Biochemist: The target is a CMP/dCMP-type deaminase domain-containing protein from Candidatus Saccharibacteria.

Target sequence: MKRVEGATLESIREHFEEAAFEARRATCLRAKCGSAIVSRSGVVLGTGFNAPPLGDETQRMCEADFAQDKKPKYDKTCCVHAEWNAALDACANASKDQLEGSRLYFMRVDECGDFTDAGEPYCTVCSRISMQAGVAEFALWNNNGADIYPIDEYNHISYEYFKKHPNARQ

Starting minibinder: RRPLTPRDRRFIDAKFRSLRRAFDSGGPPDPEVRDEVERYIARFEETFGPPPRPFVALARALDARARR

Here is the predicted structure of the unmutated complex.
Amino acid sequence: MKRVEGATLESIREHFEEAAFEARRATCLRAKCGSAIVSRSGVVLGTGFNAPPLGDETQRMCEADFAQDKKPKYDKTCCVHAEWNAALDACANASKDQLEGSRLYFMRVDECGDFTDAGEPYCTVCSRISMQAGVAEFALWNNNGADIYPIDEYNHISYEYFKKHPNARQ
Amino acid sequence: RRPLTPRDRRFIDAKFRSLRRAFDSGGPPDPEVRDEVERYIARFEETFGPPPRPFVALARALDARARR
């Protein structure tokens, strides 16, 4: 993992803003997440936000007033994740060459649309789909800076997450 | 459908400036700039309604340059 803060953050801040813009489009009633996959040359290859498949709100299982801290975990929700949608979008519209060396930026926004901390890599599905799509790095926003993981490191940490948090899915 | 937040407005303004610079400089290939402008227009229409006029004008400028 590489930490980016301060003045060097300006070169990548716009990509977190891209992900945040997607997050503010999200239809999930519990958490609004967005992602952008950006080529090594800075071209946006794909974007996504969390929503039911194909925007079909009849599949929504969550309640409008469900508190964020009480939301079901990732494999028990009705939404396609922002990262999954971004990967599908990038694979449909970008070449393998463009995806080589690409970076996925993730953002979760609060009710005011402002950045929130992403935490640690925890989603094994997001890591596997991103890896399969050819994404090279996964960038998380934490403590007013970026934690940038090589995709294989992100994947490893996501599996180890349950060992550190054994009650997270009960 | 949803009102724009101040953060959305700041992002939209910054994004337009970036794409306009790309168009004016000729650095990135025009098809890449055009794809990004069109993606933005579509994303905006899905969520907020009619796209910002500067983005539409930029799309027309890219089309006009492609016909020369």

Structural biologist: Every structure here, and every gain, loss or tie in binding, is computed rather than measured.

Biochemist: The first trial is R43N. In the binder's second helix, R43 forms salt bridges with target E18 and E22 and touches target F21, R25 and T47. Is predicted binding worse or better with this replacement?

Structural biologist: Worse, so the starting design remains the reference, our best so far. The variant cannot be placed on the target with confidence. Short, neutral asparagine probably cannot stand in for an arginine that reaches both glutamates.

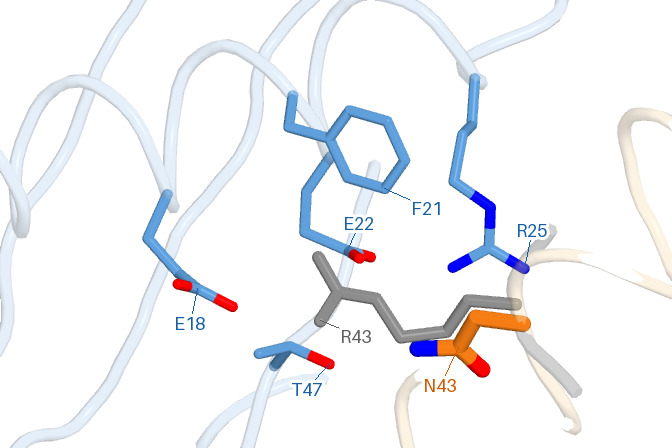
R43N, with the old side chain gray, the new one orange, and target E18, F21, E22, R25 and T47 blue. Here and below, any dashes link polar atoms that lie close in one sampled model; only those that persist from model to model count as bonds in the text.

Biochemist: Binder F48, in the same helix, rests against target F21. Would F48W be expected to raise or lower binding relative to the reference?

Structural biologist: Neither; binding would likely stay about the same, and F48 is retained. Tryptophan touches target F21 and also R25. There seems to be room for a larger ring, but no reward for it.

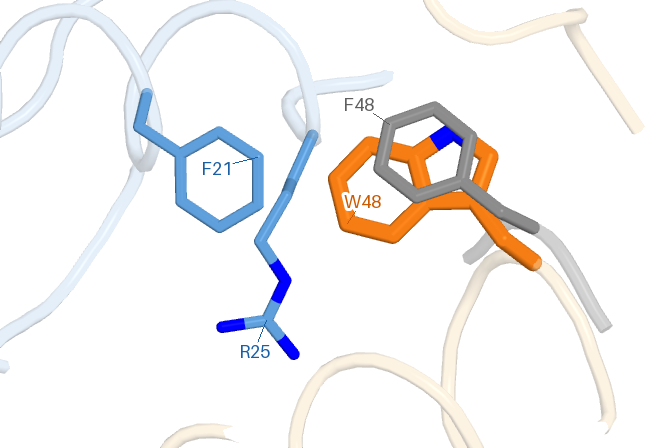
F48W beside target F21 and R25.

Biochemist: In the first helix, binder D8 lies against target F21 and forms a salt bridge with target R24. Does D8W compromise predicted binding?

Structural biologist: Yes, severely, and no reliable bound arrangement emerges. Tryptophan removes the negative charge facing R24 and adds considerable bulk; either could be responsible.

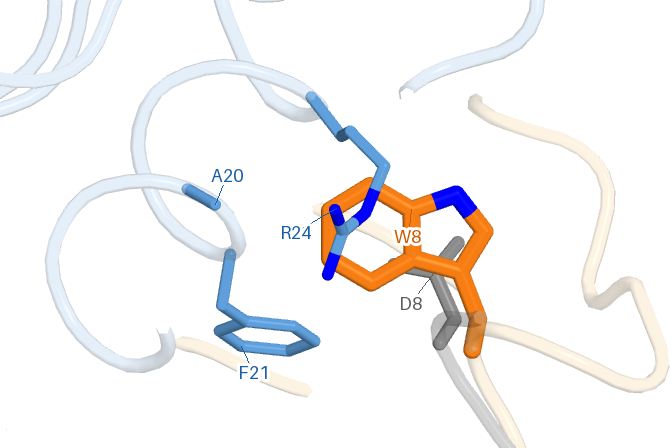
D8W laid onto the earlier design's pose, with target A20, F21 and R24.

Biochemist: Binder R7 pairs with target D114 and touches target G113 and R24, the latter also positive. Compared with the reference, does the R7Y version have improved predicted binding?

Structural biologist: No, it declines sharply, and the variant's position on the target is uncertain. Tyrosine ends the repulsion with R24 but cannot form the salt bridge to D114, which may matter more. Its ring may also fit poorly.

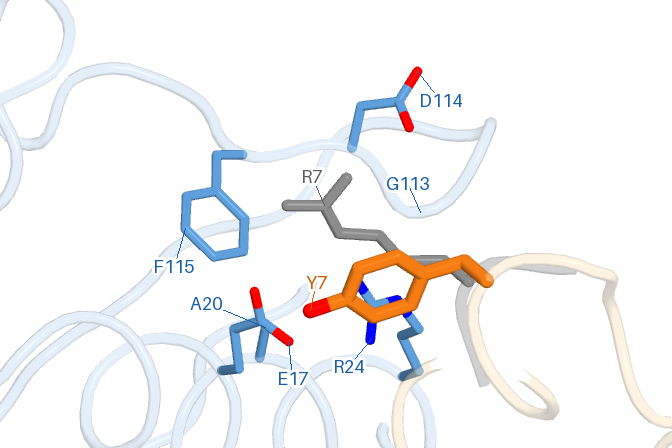
R7Y with target residues including R24, G113 and D114.

Biochemist: Back at binder D8, the partner of target R24, is modelled binding worse or better with D8K?

Structural biologist: Far worse, with no dependable contacts to describe. Lysine would turn an attraction to R24 into a repulsion. Both replacements here remove the carboxylate, which suggests that the negative charge matters.

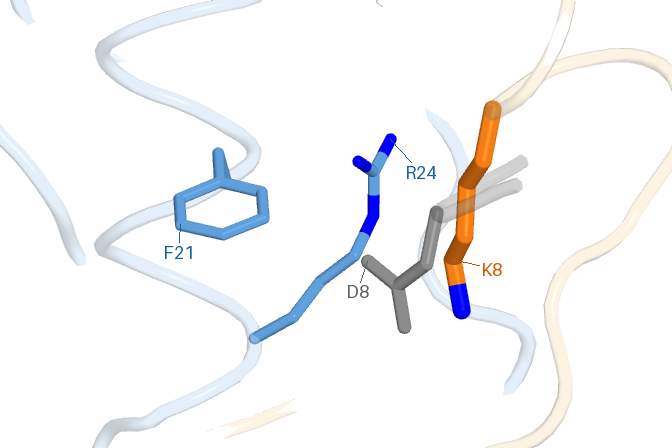
D8K beside target F21 and R24.

Biochemist: Binder R7 sits between target D114 and R24. Would R7K be expected to raise or lower binding?

Structural biologist: Raise it, most likely, and R7K enters the reference. Lysine keeps the D114 salt bridge and the contact with target G113, and adds a hydrogen bond to the backbone of target C112. Its charge is no longer close to R24, while binder T47 stops packing against target R25. A more compact positive group probably suits this target loop with less repulsion.

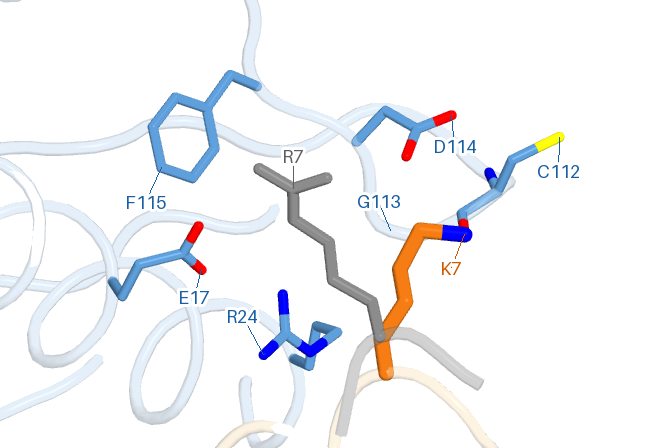
R7K with target residues including R24, C112, G113 and D114.

Biochemist: In the second helix, binder E36 touches target V44 and lies near another acid, target E18. Does E36Q compromise predicted binding relative to the new reference?

Structural biologist: No, it is an improvement and is carried forward. Glutamine touches target V43 and V44 and hydrogen-bonds to the V44 backbone. Elsewhere, binder K15 gains a salt bridge to target E14, and binder R39 and Y40 settle against target V44 and E18, respectively, though binder R43 loses a hydrogen bond to target T47. The amide plausibly helps by removing repulsion and supplying a hydrogen bond donor that glutamate lacks.

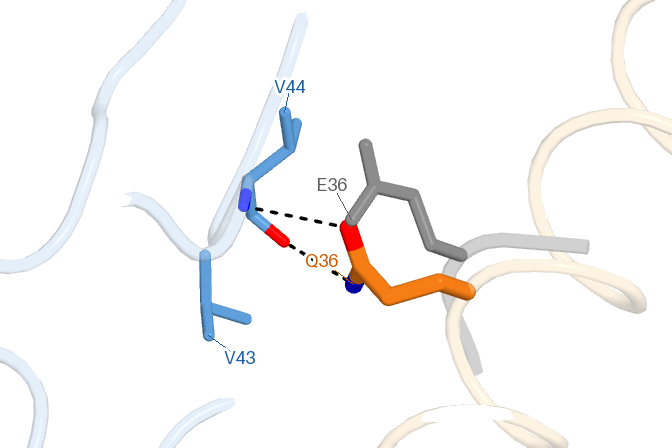
E36Q beside target V43 and V44.

Biochemist: Binder K15, in the first helix, now has salt bridges to target E14 and E18. Is predicted binding worse or better with K15W?

Structural biologist: Much worse, and the complex has no trustworthy geometry. The salt bridges would go, but that need not be the cause: a large, rigid ring may simply fit badly beside those glutamates.

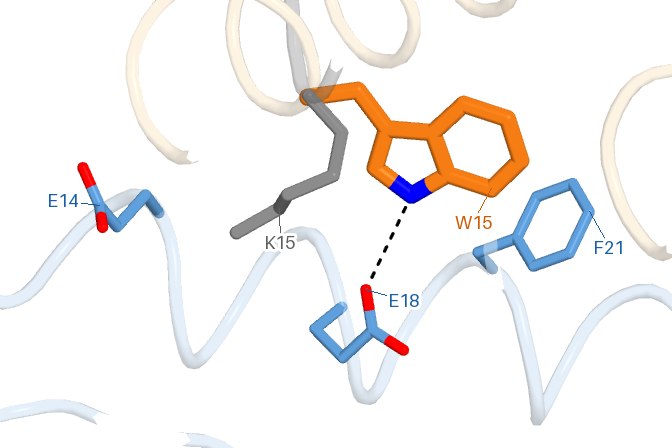
K15W with target E14, E18 and F21.

Biochemist: Binder P6, early in the first helix, has no persistent contact with the target. Would P6A be expected to raise or lower binding?

Structural biologist: Neither; binding is likely unchanged, so the reference keeps proline. Alanine makes no lasting contact either, consistent with a position outside the interface.

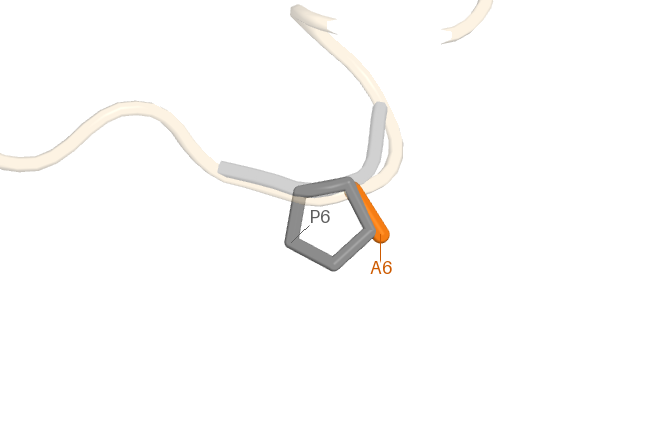
P6A, with no target residue close enough to be drawn.

Biochemist: Binder R2, in the opening loop, hydrogen-bonds to the backbone of target R24. Does R2P compromise computed binding?

Structural biologist: No, it roughly matches the reference, which stays as it is. Proline has no stable target contact. Binder D8 gains a salt bridge to target R25 and binder F44 meets target F21, while binder I12 loses contact with F21 and binder R43 with R25. These shifts may offset the lost hydrogen bond, or that bond may contribute little.

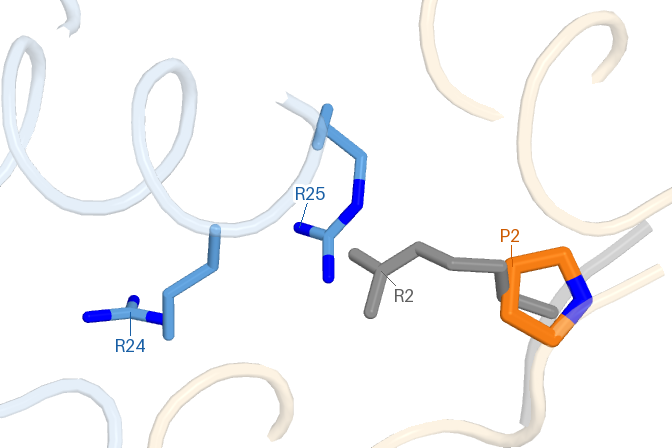
R2P near target R24 and R25.

Biochemist: In the second helix, binder Y40 leans on target E18 and hydrogen-bonds to it. Does the Y40K version have improved predicted binding over the reference?

Structural biologist: No, it falls steeply, and the binder finds no convincing placement. Lysine beside a glutamate sounds attractive, but a flexible charged chain probably cannot reproduce the packing of tyrosine's ring or the positioning of its hydroxyl.

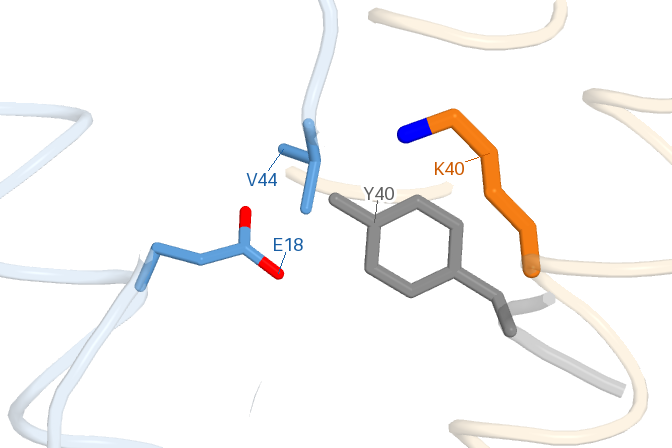
Y40K laid onto the earlier design's pose, with target E18 and V44.

Biochemist: Binder F11, in the first helix, nestles against target E17, E18 and F21. Is modelled binding worse or better with F11Y?

Structural biologist: Far worse. Tyrosine keeps those contacts and adds a hydrogen bond to E18, so the contacts do not explain the loss. Partly burying a hydroxyl might cost more than the new bond returns.

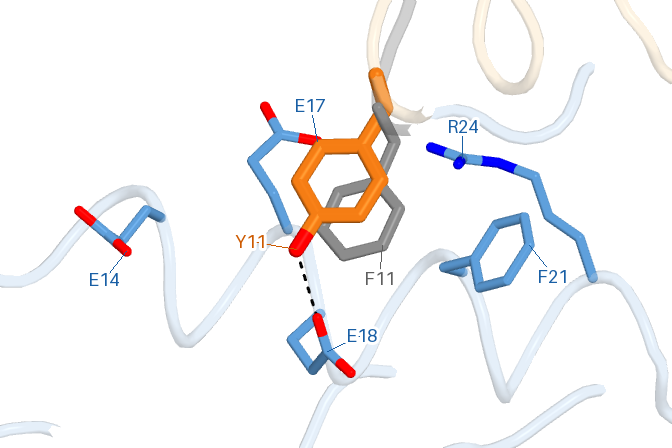
F11Y with target residues including E17, E18 and F21.

Biochemist: Returning to binder K15 and its salt bridges with target E14 and E18, does K15H compromise predicted binding?

Structural biologist: Yes, greatly, leaving no reliable picture of the interface. Histidine is mostly neutral and, like tryptophan, places a rigid ring near the backbone, a shape this site may not accommodate.

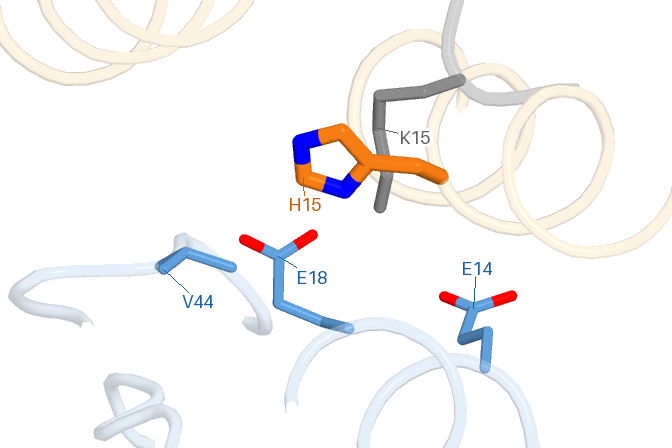
K15H with target E14, E18 and V44.

Biochemist: At that same lysine facing target E14 and E18, would K15A be expected to raise or lower binding?

Structural biologist: Neither; it would likely stay level, and K15 remains. Alanine makes no consistent target contact, and binder R39 loses touch with target V44. The salt bridges therefore look dispensable, and the trouble with tryptophan and histidine is more probably their rings than the missing charge.

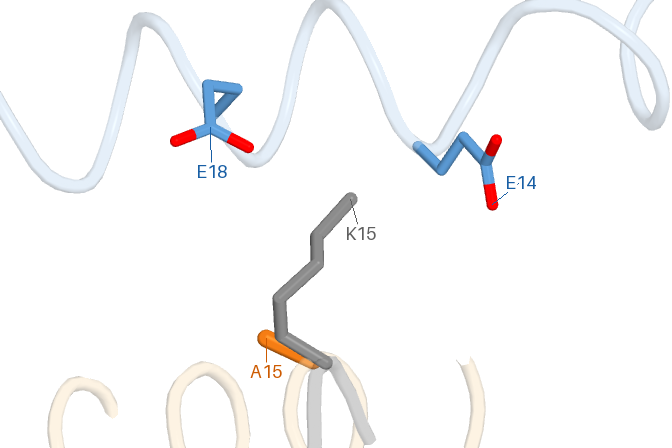
K15A near target E14 and E18.

Biochemist: Binder L4, in the opening loop, makes no sustained contact with the target. Compared with the reference, does the L4P version have improved predicted binding?

Structural biologist: Yes, it improves, and L4P joins the reference. Proline does not steadily touch the target either. Binder F44 gains contact with target F21 as binder I12 loses it, and binder Q36 and R39 stop packing against target V44. These changes offer no clear explanation, though proline may stiffen the loop in a useful shape.

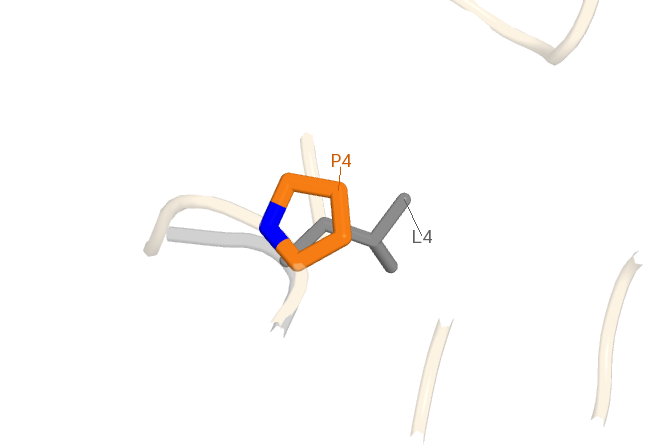
L4P, with no target residue near enough to be shown.

Biochemist: Binder F11 has its ring against target E17, E18 and F21. Is predicted binding worse or better with F11N?

Structural biologist: Far worse, with no well-defined bound position. Small, polar asparagine presumably loses the ring's packing. Together with the tyrosine result, this suggests a need for a nonpolar side chain of closely matched shape.

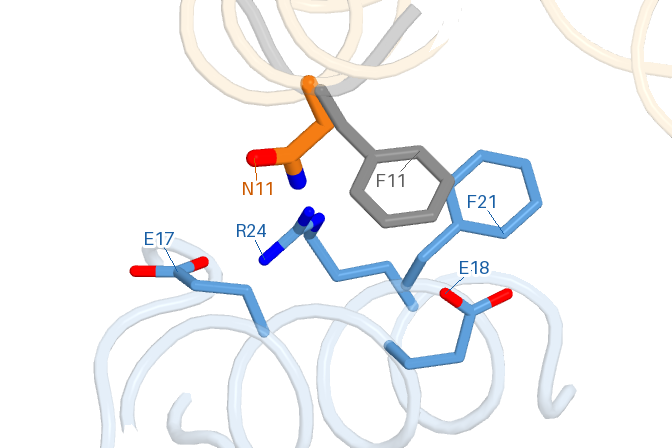
F11N laid onto the earlier design's pose, with target E17, E18, F21 and R24.

Biochemist: Which design is best overall?

Structural biologist: The one carrying L4P/R7K/E36Q. Its predicted binding is far better than the starting design's, and its interface is modelled with confidence.

Final sequence: RRPPTPKDRRFIDAKFRSLRRAFDSGGPPDPEVRDQVERYIARFEETFGPPPRPFVALARALDARARR

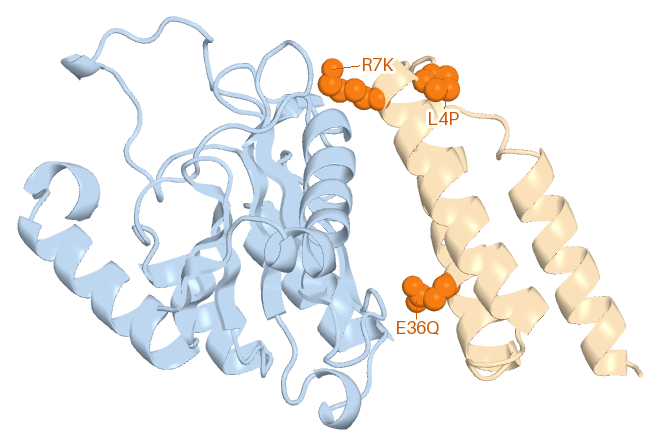
The whole final complex, with the target pale blue, the binder pale orange, and the side chains changed by L4P/R7K/E36Q as orange spheres.

Biochemist: What does this target want from a binder?

Structural biologist: The predictions favor aromatic packing around target F21, supplied by binder F11, F44 and F48, with complementary charges around it. On the binder, that means lysine at 7 for target D114 and the C112 backbone, aspartate at 8 for target R24, and arginine at 43 for target E18 and E22. They also favor tyrosine at 40 against target E18, a neutral amide at 36 for the target V44 backbone, and proline at 4 in the loop. Binder R39 pairs with target D89, and binder E46 and T47 engage target R25, though no trial tests those positions.

Binder positions 2, 6 and 48 tolerate the replacements tried, and 15 accepts alanine. The predictions argue against rings at 15, removing or reversing the charges at 7, 8 and 43, lysine at 40, and added polarity at 11, even a single hydroxyl that makes a new hydrogen bond.